# Mutations at the interface of a minibinder with a glutaredoxin domain-containing protein

The target is a glutaredoxin domain-containing protein from Verrucomicrobiota.

Target sequence: MHRNTPTLYIQSGSHACREAMAFFAQHGVSLDVRKVDDSPQNLQRLLEVTEQTETPTFVYKDCIITDFTIEEFLDEIQTYPDILRDLGLSLEALED

Starting binder sequence: MSPGERVERASRRVARALAIYRRRRAERGSAEDLRLARISRRTVIPLLQYFIKLVRRVYRRGGLPREEAEGRIAVAEALEEAARQ

Modelled complex:
Amino acid sequence: MHRNTPTLYIQSGSHACREAMAFFAQHGVSLDVRKVDDSPQNLQRLLEVTEQTETPTFVYKDCIITDFTIEEFLDEIQTYPDILRDLGLSLEALED
Amino acid sequence: MSPGERVERASRRVARALAIYRRRRAERGSAEDLRLARISRRTVIPLLQYFIKLVRRVYRRGGLPREEAEGRIAVAEALEEAARQ
Repeated sequence: MHRNTPTLYIQSGSHACREAMAFFAQHGVSLDVRKVDDSPQNLQRLLEVTEQTETPTFVYKDCIITDFTIEEFLDEIQTYPDILRDLGLSLEALED
Repeated sequence: MSPGERVERASRRVARALAIYRRRRAERGSAEDLRLARISRRTVIPLLQYFIKLVRRVYRRGGLPREEAEGRIAVAEALEEAARQ
């Protein structure tokens, strides 16, 4: 069994990135957080994996969700039920 | 964000993902180009599936006229099928 930490690509000064980080922290989701605005390596990796530079971008296994609000993330992650379970998120807990 | 704004934002995210996928698919000739096209396809198909679900939900909740919802879903389904080719 292989466990991976989800990667969240962010940039400074982004309201959406701040909200995403707060959501994952609130729900106990451990992340590998990578700031792209001060690391050419992080920006290069984001481009290699996703072919774009929008943030926040969530990458975990076969799941790539780019340029999201938390409402969008929650809707999109439902098409990945195995990943939702890996994150320890319950659909009931995610409704306001 | 209002239901209409969510649909419009999702539409723009789909359009960007499709543009990247189409560009990479057209750049034939190397194994790297094909690899990048497959990565972009992995983003496009789930986003189209999400878009279809979003439009259906917004319509069920009265946030979208029937004709608009049906049109958006039909286009998104055709795009998903084309991306799977």

All structures and binding effects described here are predicted by computation, and none has been measured in the laboratory.

## Contacts along the binder's first and second helices

Round 1 introduces T43Q, which, per the model, probably leaves recognition of the target about the same. In the binder's second helix, Thr43 only grazes target Ile64, whereas the longer glutamine rests against it. Elsewhere, binder Arg16 gains a salt bridge with target Glu54, while binder Arg13 loses its bridge to target Glu72, so gains and losses may cancel. The starting design remains the parent sequence, on which the next mutations are made.

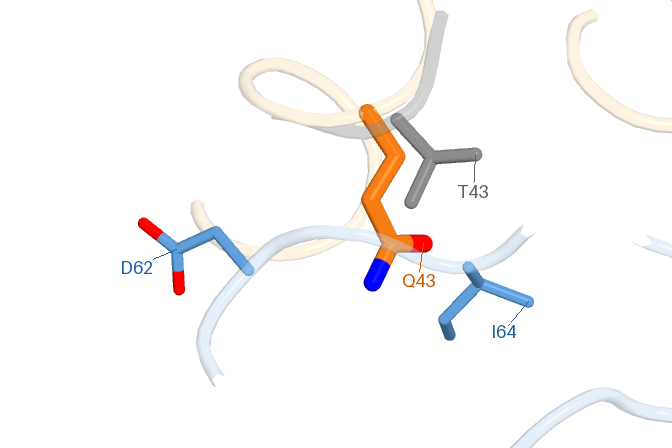
T43Q near target Asp62 and Ile64, with the old binder laid onto the new pose, the old side chain gray, the new one orange and target residues blue. The close-ups each come from a single predicted structure, whose polar contacts are dashed; the discussion ignores those that don't recur across predictions.

In round 2, R13V and L36M push predicted binding sharply downward, and the variant cannot be placed reliably on the target. Arg13, in the binder's first helix, hydrogen-bonds to the backbone of target Thr66 and Asp67 and forms salt bridges with Glu72 and Glu76. A valine side chain can do neither. Binder Leu36 has no steady contact, making R13V the likelier cause, though it is not tested alone. Both mutations are discarded.

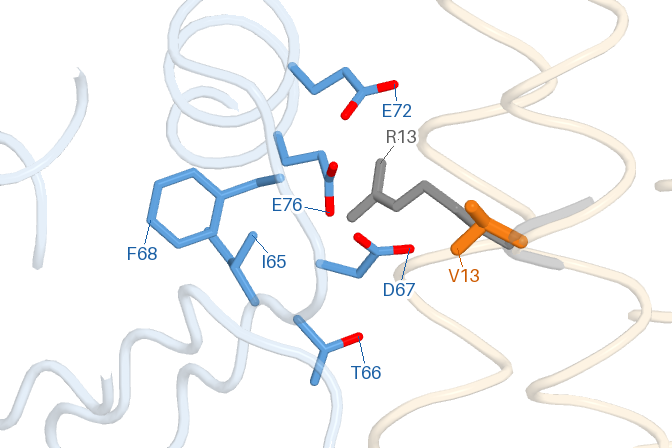
R13V laid onto the earlier pose, near target Thr66, Asp67, Glu72 and Glu76.

For the round 3 variant, I20K with Y50F, predicted affinity falls far below that of the parent sequence, and no dependable binding arrangement emerges. Binder Ile20 originally lies against target Glu51, and binder Tyr50 against target Asp75 and Glu76. Lysine replaces a branched nonpolar group with a flexible charged one, and phenylalanine removes a hydroxyl. Either could be responsible, and neither is kept.

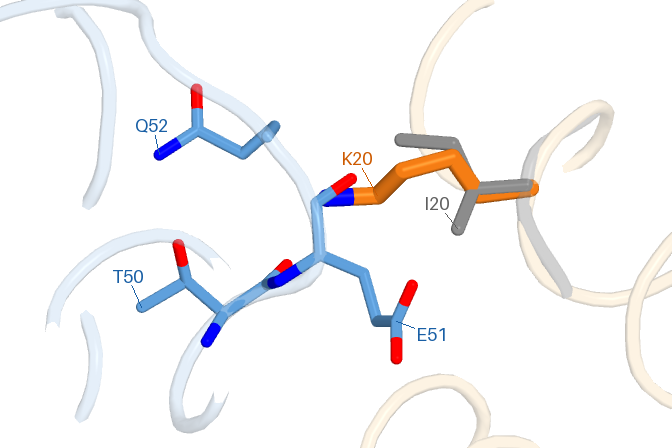
I20K laid onto the earlier pose, near target Thr50, Glu51 and Gln52.

## The target's Glu51 loop and the surface from Glu72 to Tyr80

In the E27R variant of round 4, the modelled association with the target is stronger than in the parent sequence. Glu27, in a binder loop, has no stable partner, but arginine there forms a salt bridge with target Glu51. Binder Arg24 also gains a hydrogen bond to the backbone of target Val49. Reversing the charge plausibly suits this acidic region, and E27R is carried forward.

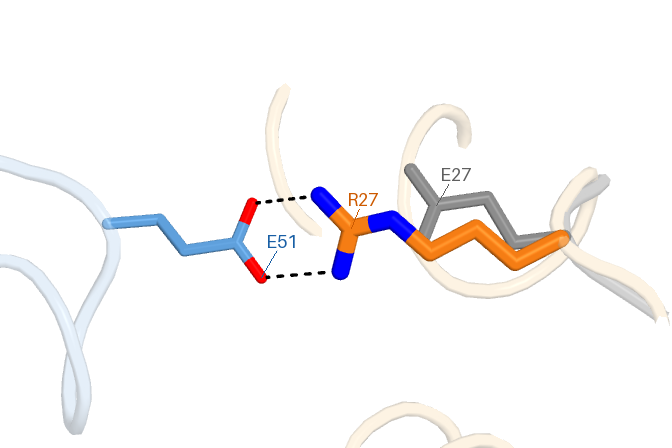
E27R beside target Glu51, with the old binder laid onto the new pose.

When the binder undergoes T43N in round 5, its complex is predicted to form more readily. In the current parent sequence, Thr43 hydrogen-bonds to the backbone of target Ile64. Asparagine instead leans on Ile64 and hydrogen-bonds to target Tyr80. It may fit this spot better than threonine, although the new hydrogen bond need not be the reason. T43N joins the parent sequence.

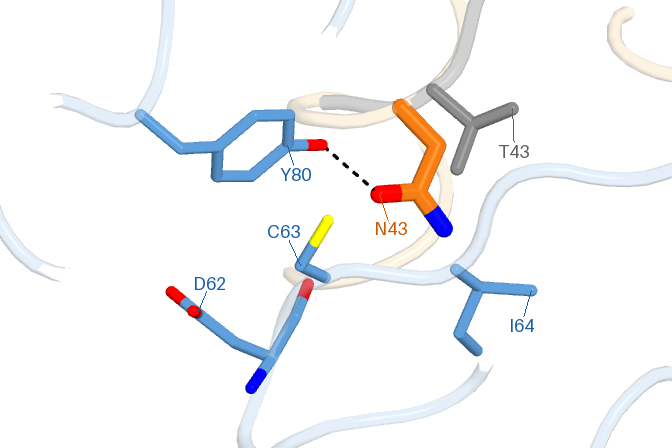
T43N near target Asp62, Cys63, Ile64 and Tyr80.

The round 6 binder, with R24Y, is expected to bind far less avidly than the parent sequence. Tyrosine still touches and hydrogen-bonds to target Glu51, but lacks the salt bridge of binder Arg24 and its bond to the target's Val49 backbone. Binder Arg23 and Arg27 also lose interactions with Glu51, suggesting that these arginines grip the loop as a group. Arg24 stays.

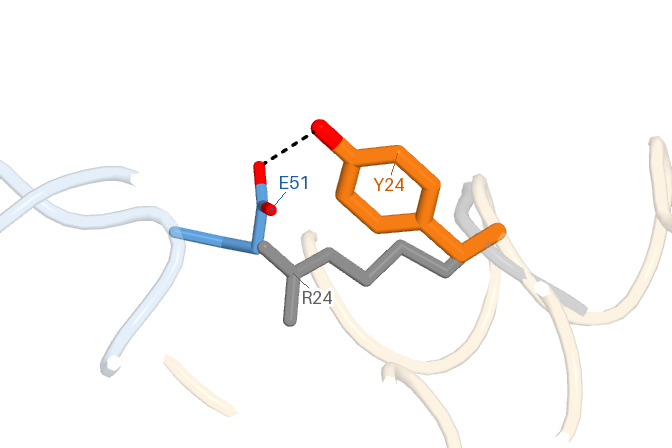
R24Y beside target Glu51, with the old binder laid onto the new pose.

Round 7 brings P46H, which the model suggests leaves recognition essentially intact. Pro46, in the binder's second helix, sits against target Thr79. Histidine adds hydrogen bonds to that residue and reaches target Tyr80. However, binder Arg13 loses contacts with target Asp67 and Glu72, perhaps offsetting the local gain. The mutation is not adopted.

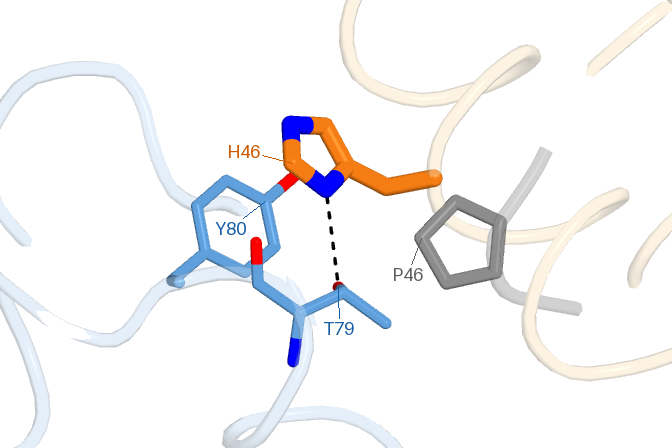
P46H beside target Thr79 and Tyr80.

In round 8, Y50W moves predicted binding downward. Binder Tyr50 lies against target Glu72 and Asp75, and tryptophan extends this to Glu76 while hydrogen-bonding to Asp75. Yet binder Lys53 and Arg57 lose their salt bridges with target Asp75 and Glu71, respectively. The bulkier ring may disturb the fit against this acidic helix, and the parent sequence is unchanged.

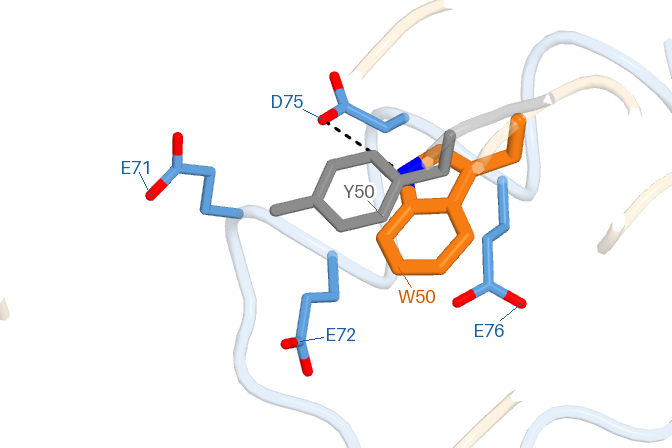
Y50W near target Glu71, Glu72, Asp75 and Glu76.

## The surfaces around target Asp67 and Asp62

For the R6Y and R13S variant of round 9, computed affinity drops steeply, with no trustworthy placement on the target. The mutations remove the charges that pair binder Arg6 with target Glu71 and binder Arg13 with target Glu72 and Glu76. Serine is probably also too short to reach the backbone of target Thr66 and Asp67. The result echoes round 2, again without isolating Arg13, and neither mutation is retained.

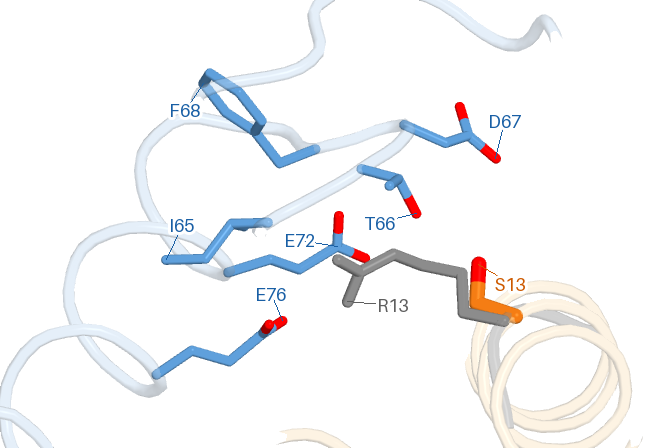
R13S laid onto the earlier pose, near target Thr66, Asp67, Glu72 and Glu76.

With R9E and L47F in round 10, the predicted association is much weaker than in the parent sequence, and the bound geometry is uncertain. Binder Arg9 forms salt bridges with target Asp67 and Glu72 and hydrogen-bonds to the Asp67 backbone, so glutamate there would probably be repelled. Phenylalanine might also crowd target Glu76, against which binder Leu47 rests. The effects cannot be separated, and both mutations are dropped.

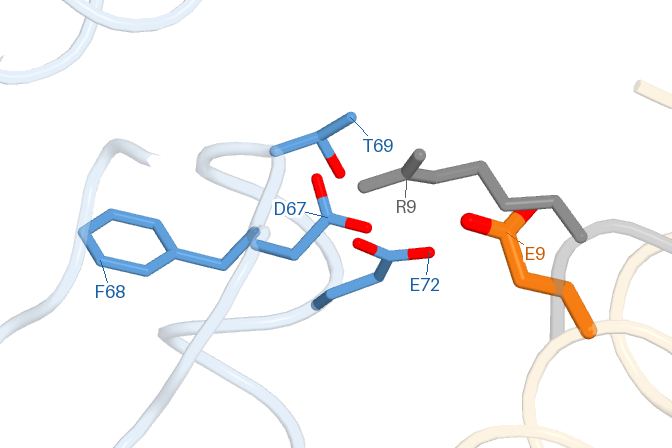
R9E near target Asp67, Phe68, Thr69 and Glu72.

If the binder takes on R23H and R42T, as in round 11, the complex is expected to form far less readily. Binder Arg23 holds target Glu51 through a salt bridge and a backbone hydrogen bond, whereas histidine hardly reaches it. Binder Arg42 pairs with target Asp62 and lies along Tyr80, while Thr42 offers only a backbone hydrogen bond to Tyr80. Lost reach and charge at either site could matter, and both arginines stay.

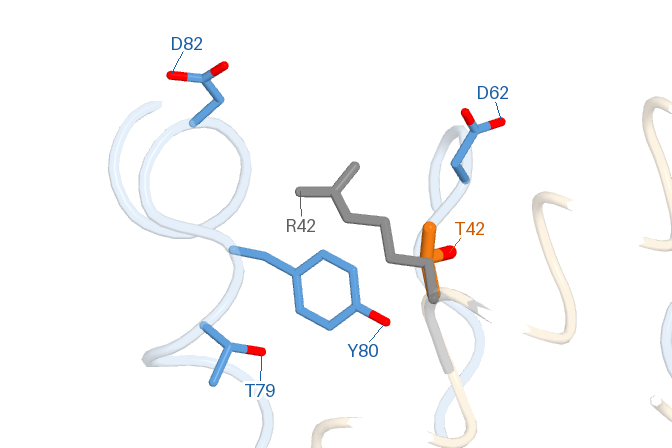
R42T near target Asp62, Thr79, Tyr80 and Asp82.

The round 12 binder, with R23F and R42V, is predicted to bind much less avidly than the parent sequence. Binder Phe23 and Val42 sit against target Glu51 and Tyr80, respectively, but the salt bridges of the original arginines are gone. As in round 11, binder Lys53 also loses its bridge to target Asp75. Nonpolar contact seems a poor substitute at one or both positions, and the pair is rejected.

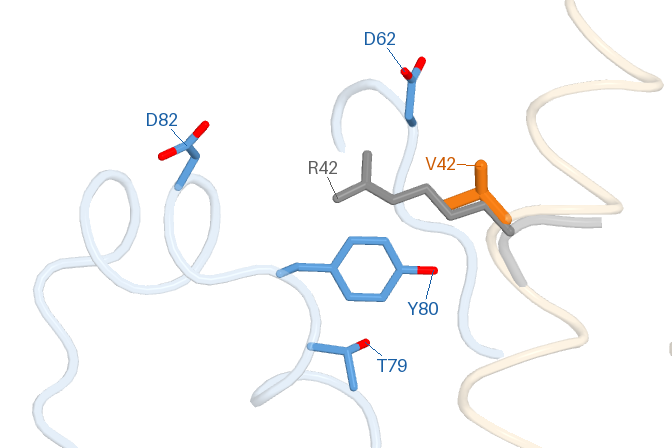
R42V near target Asp62, Thr79, Tyr80 and Asp82.

According to the model, R16Y in round 13 probably impairs recognition severely. Binder Arg16 lies across target Gln52, Glu54 and Asp67, forming a salt bridge with the last. Tyrosine keeps the Gln52 contact and hydrogen-bonds to the backbone of target Glu51, while binder Arg13 loses contacts with target Asp67 and Glu72. The rigid ring may fit poorly here, so lost charge is not necessarily the cause. Arg16 is retained.

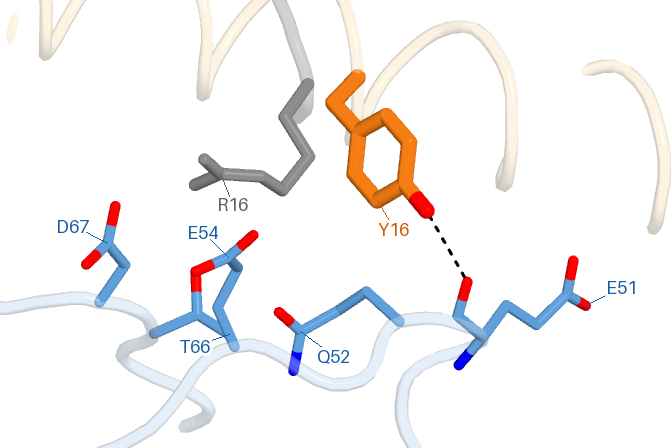
R16Y near target Glu51, Gln52, Glu54 and Asp67.

In round 14, I39N drives computed binding far downward. In the binder's second helix, both isoleucine and asparagine rest on target Asp62, and the salt bridge from binder Lys53 to target Asp75 disappears. These contacts do not explain so large a decline, although burying a polar amide in place of a hydrophobic group may be costly. Ile39 stays.

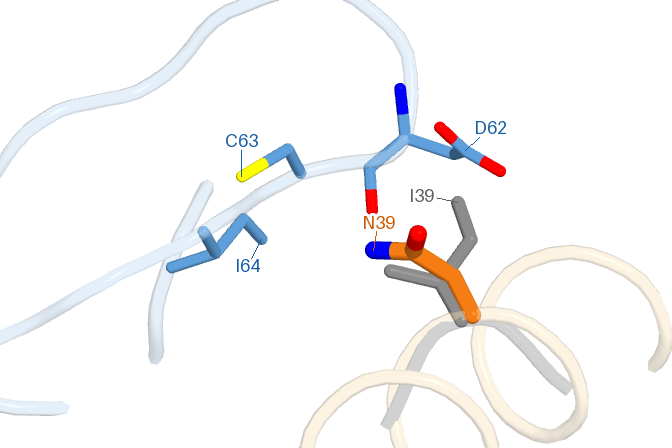
I39N near target Asp62, Cys63 and Ile64.

For the L36K and N43G variant of round 15, predicted affinity rises relative to the parent sequence. Binder Leu36 has no lasting contact, while lysine brushes target Glu48. Glycine gives up the contact of binder Asn43 with target Ile64 and its hydrogen bond to Tyr80, which it now only skims. The contacts do not account for the gain. Added positive charge or reduced bulk might help, but neither is isolated. Both mutations enter the parent sequence.

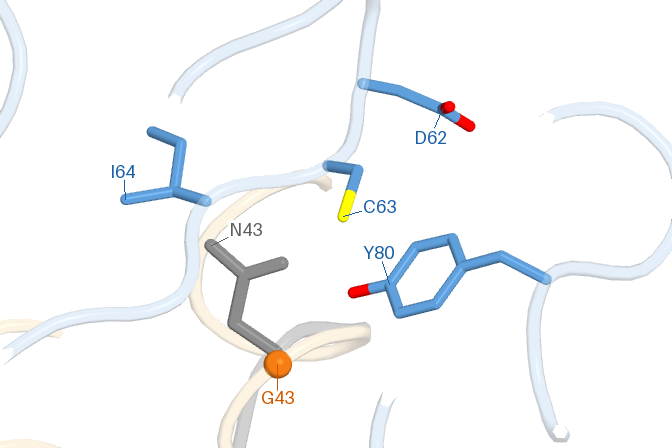
N43G near target Asp62, Cys63, Ile64 and Tyr80.

## Packing near target Gln52, Asp75 and Tyr80

In round 16, R16L with I20V gives a modelled association about as strong as that of the parent sequence. Binder Leu16 keeps contact with target Gln52 but not Glu54 or Asp67, and binder Val20 keeps target Glu51 but not Gln52. Binder Arg13 now settles against Asp67, possibly compensating. The salt bridge from position 16 thus appears dispensable in this setting. The pair is not carried forward.

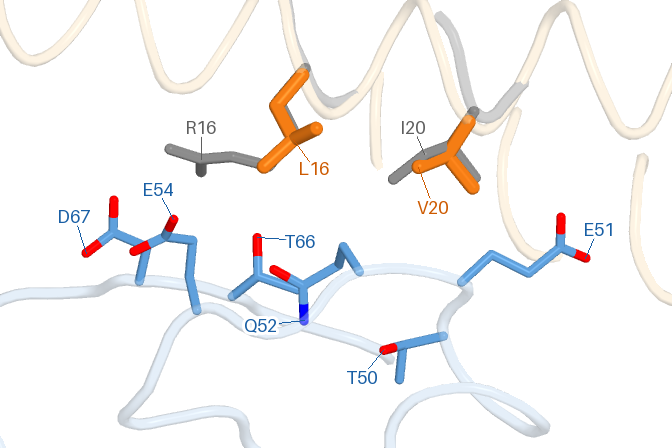
R16L and I20V near target Glu51, Gln52, Glu54 and Asp67.

When the binder undergoes R6N and R42M in round 17, its complex is predicted to form much less readily. Binder Asn6 has no steady contact to replace the salt bridge with target Glu71. Binder Arg42 pairs with target Asp62, hydrogen-bonds to the Thr79 backbone and lies along Tyr80, whereas methionine only grazes Asp62 and Tyr80. Together with rounds 11 and 12, this implicates Arg42, though always alongside another mutation. The parent sequence stands.

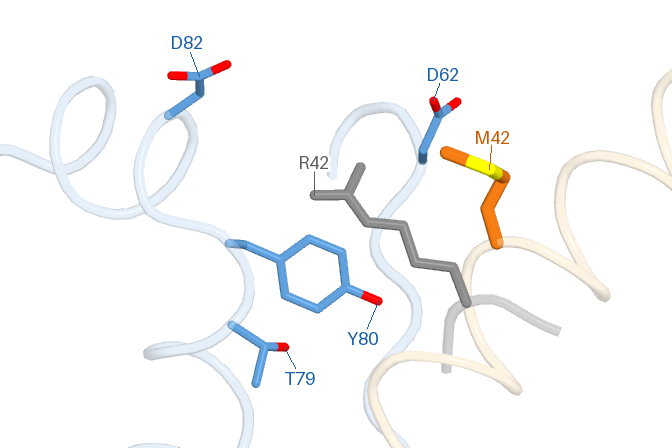
R42M near target Asp62, Thr79, Tyr80 and Asp82.

The round 18 binder, with I20V and Y50L, is expected to bind more avidly than the parent sequence. Binder Val20 preserves the contacts of isoleucine with target Glu51 and Gln52. Binder Tyr50 hydrogen-bonds to target Glu71 and touches Glu72 and Asp75, whereas leucine nestles against Asp75 and Glu76. The gain comes despite lost salt bridges from binder Arg42 and Lys53 to target Asp62 and Asp75. Smaller side chains may let the helices seat better, but neither mutation can be credited alone. Both are kept.

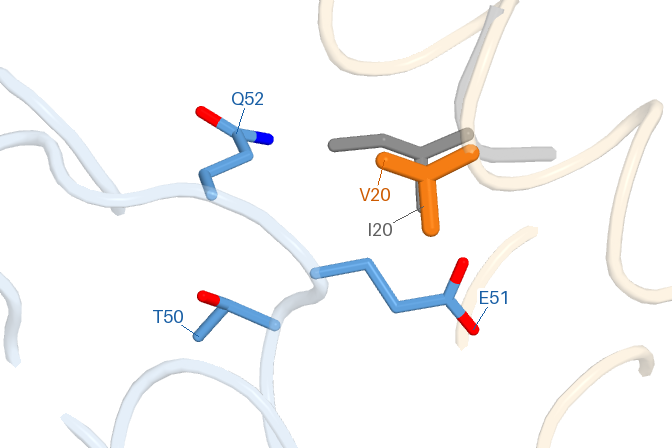
I20V near target Thr50, Glu51 and Gln52.

## The interface as a whole

The best design carries I20V, E27R, L36K, T43G and Y50L relative to the start. It is predicted to bind far better than the starting design, and its interface is modelled with confidence.

Final binder sequence: MSPGERVERASRRVARALAVYRRRRARRGSAEDLRKARISRRGVIPLLQLFIKLVRRVYRRGGLPREEAEGRIAVAEALEEAARQ

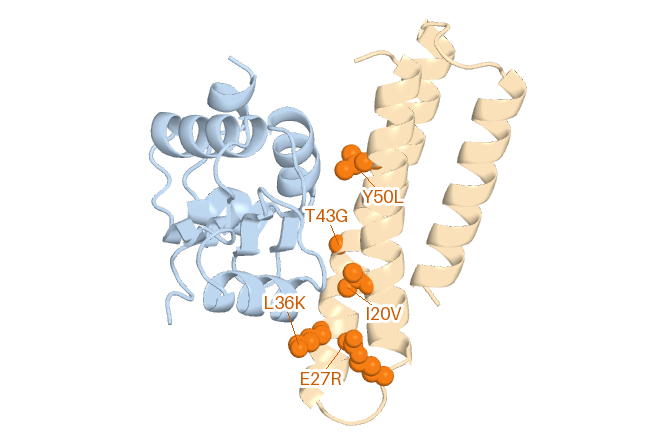
The whole final complex, with the target pale blue, the binder pale orange and side chains that differ from the start as orange spheres.

The predictions favor a binder that meets this acidic surface with arginines, which can both pair with carboxylates and hydrogen-bond to backbone. Binder Arg9 and Arg13 engage the region around target Asp67 and Glu72, while binder Arg23, Arg24 and Arg27 converge on target Glu51. Binder Arg42 holds target Thr79 and Tyr80, and its bridge to Asp62 appears optional. Single mutations support arginine at positions 24 and 27, whereas the evidence at 9, 13, 23 and 42 comes from paired mutations.

Between these charges, the predictions favor aliphatic side chains of modest size on the binder: Val20, Ile39, Leu47 and Leu50. Position 16 accepts arginine or, alongside Val20, leucine, and position 43 needs no side chain when Lys36 is present. They argue against stripping or reversing the charge of the anchoring arginines, placing tyrosine at 16 or 24, enlarging position 50 to tryptophan, or putting asparagine at 39. A new local contact is no assurance of better predicted binding, particularly when established contacts are lost elsewhere.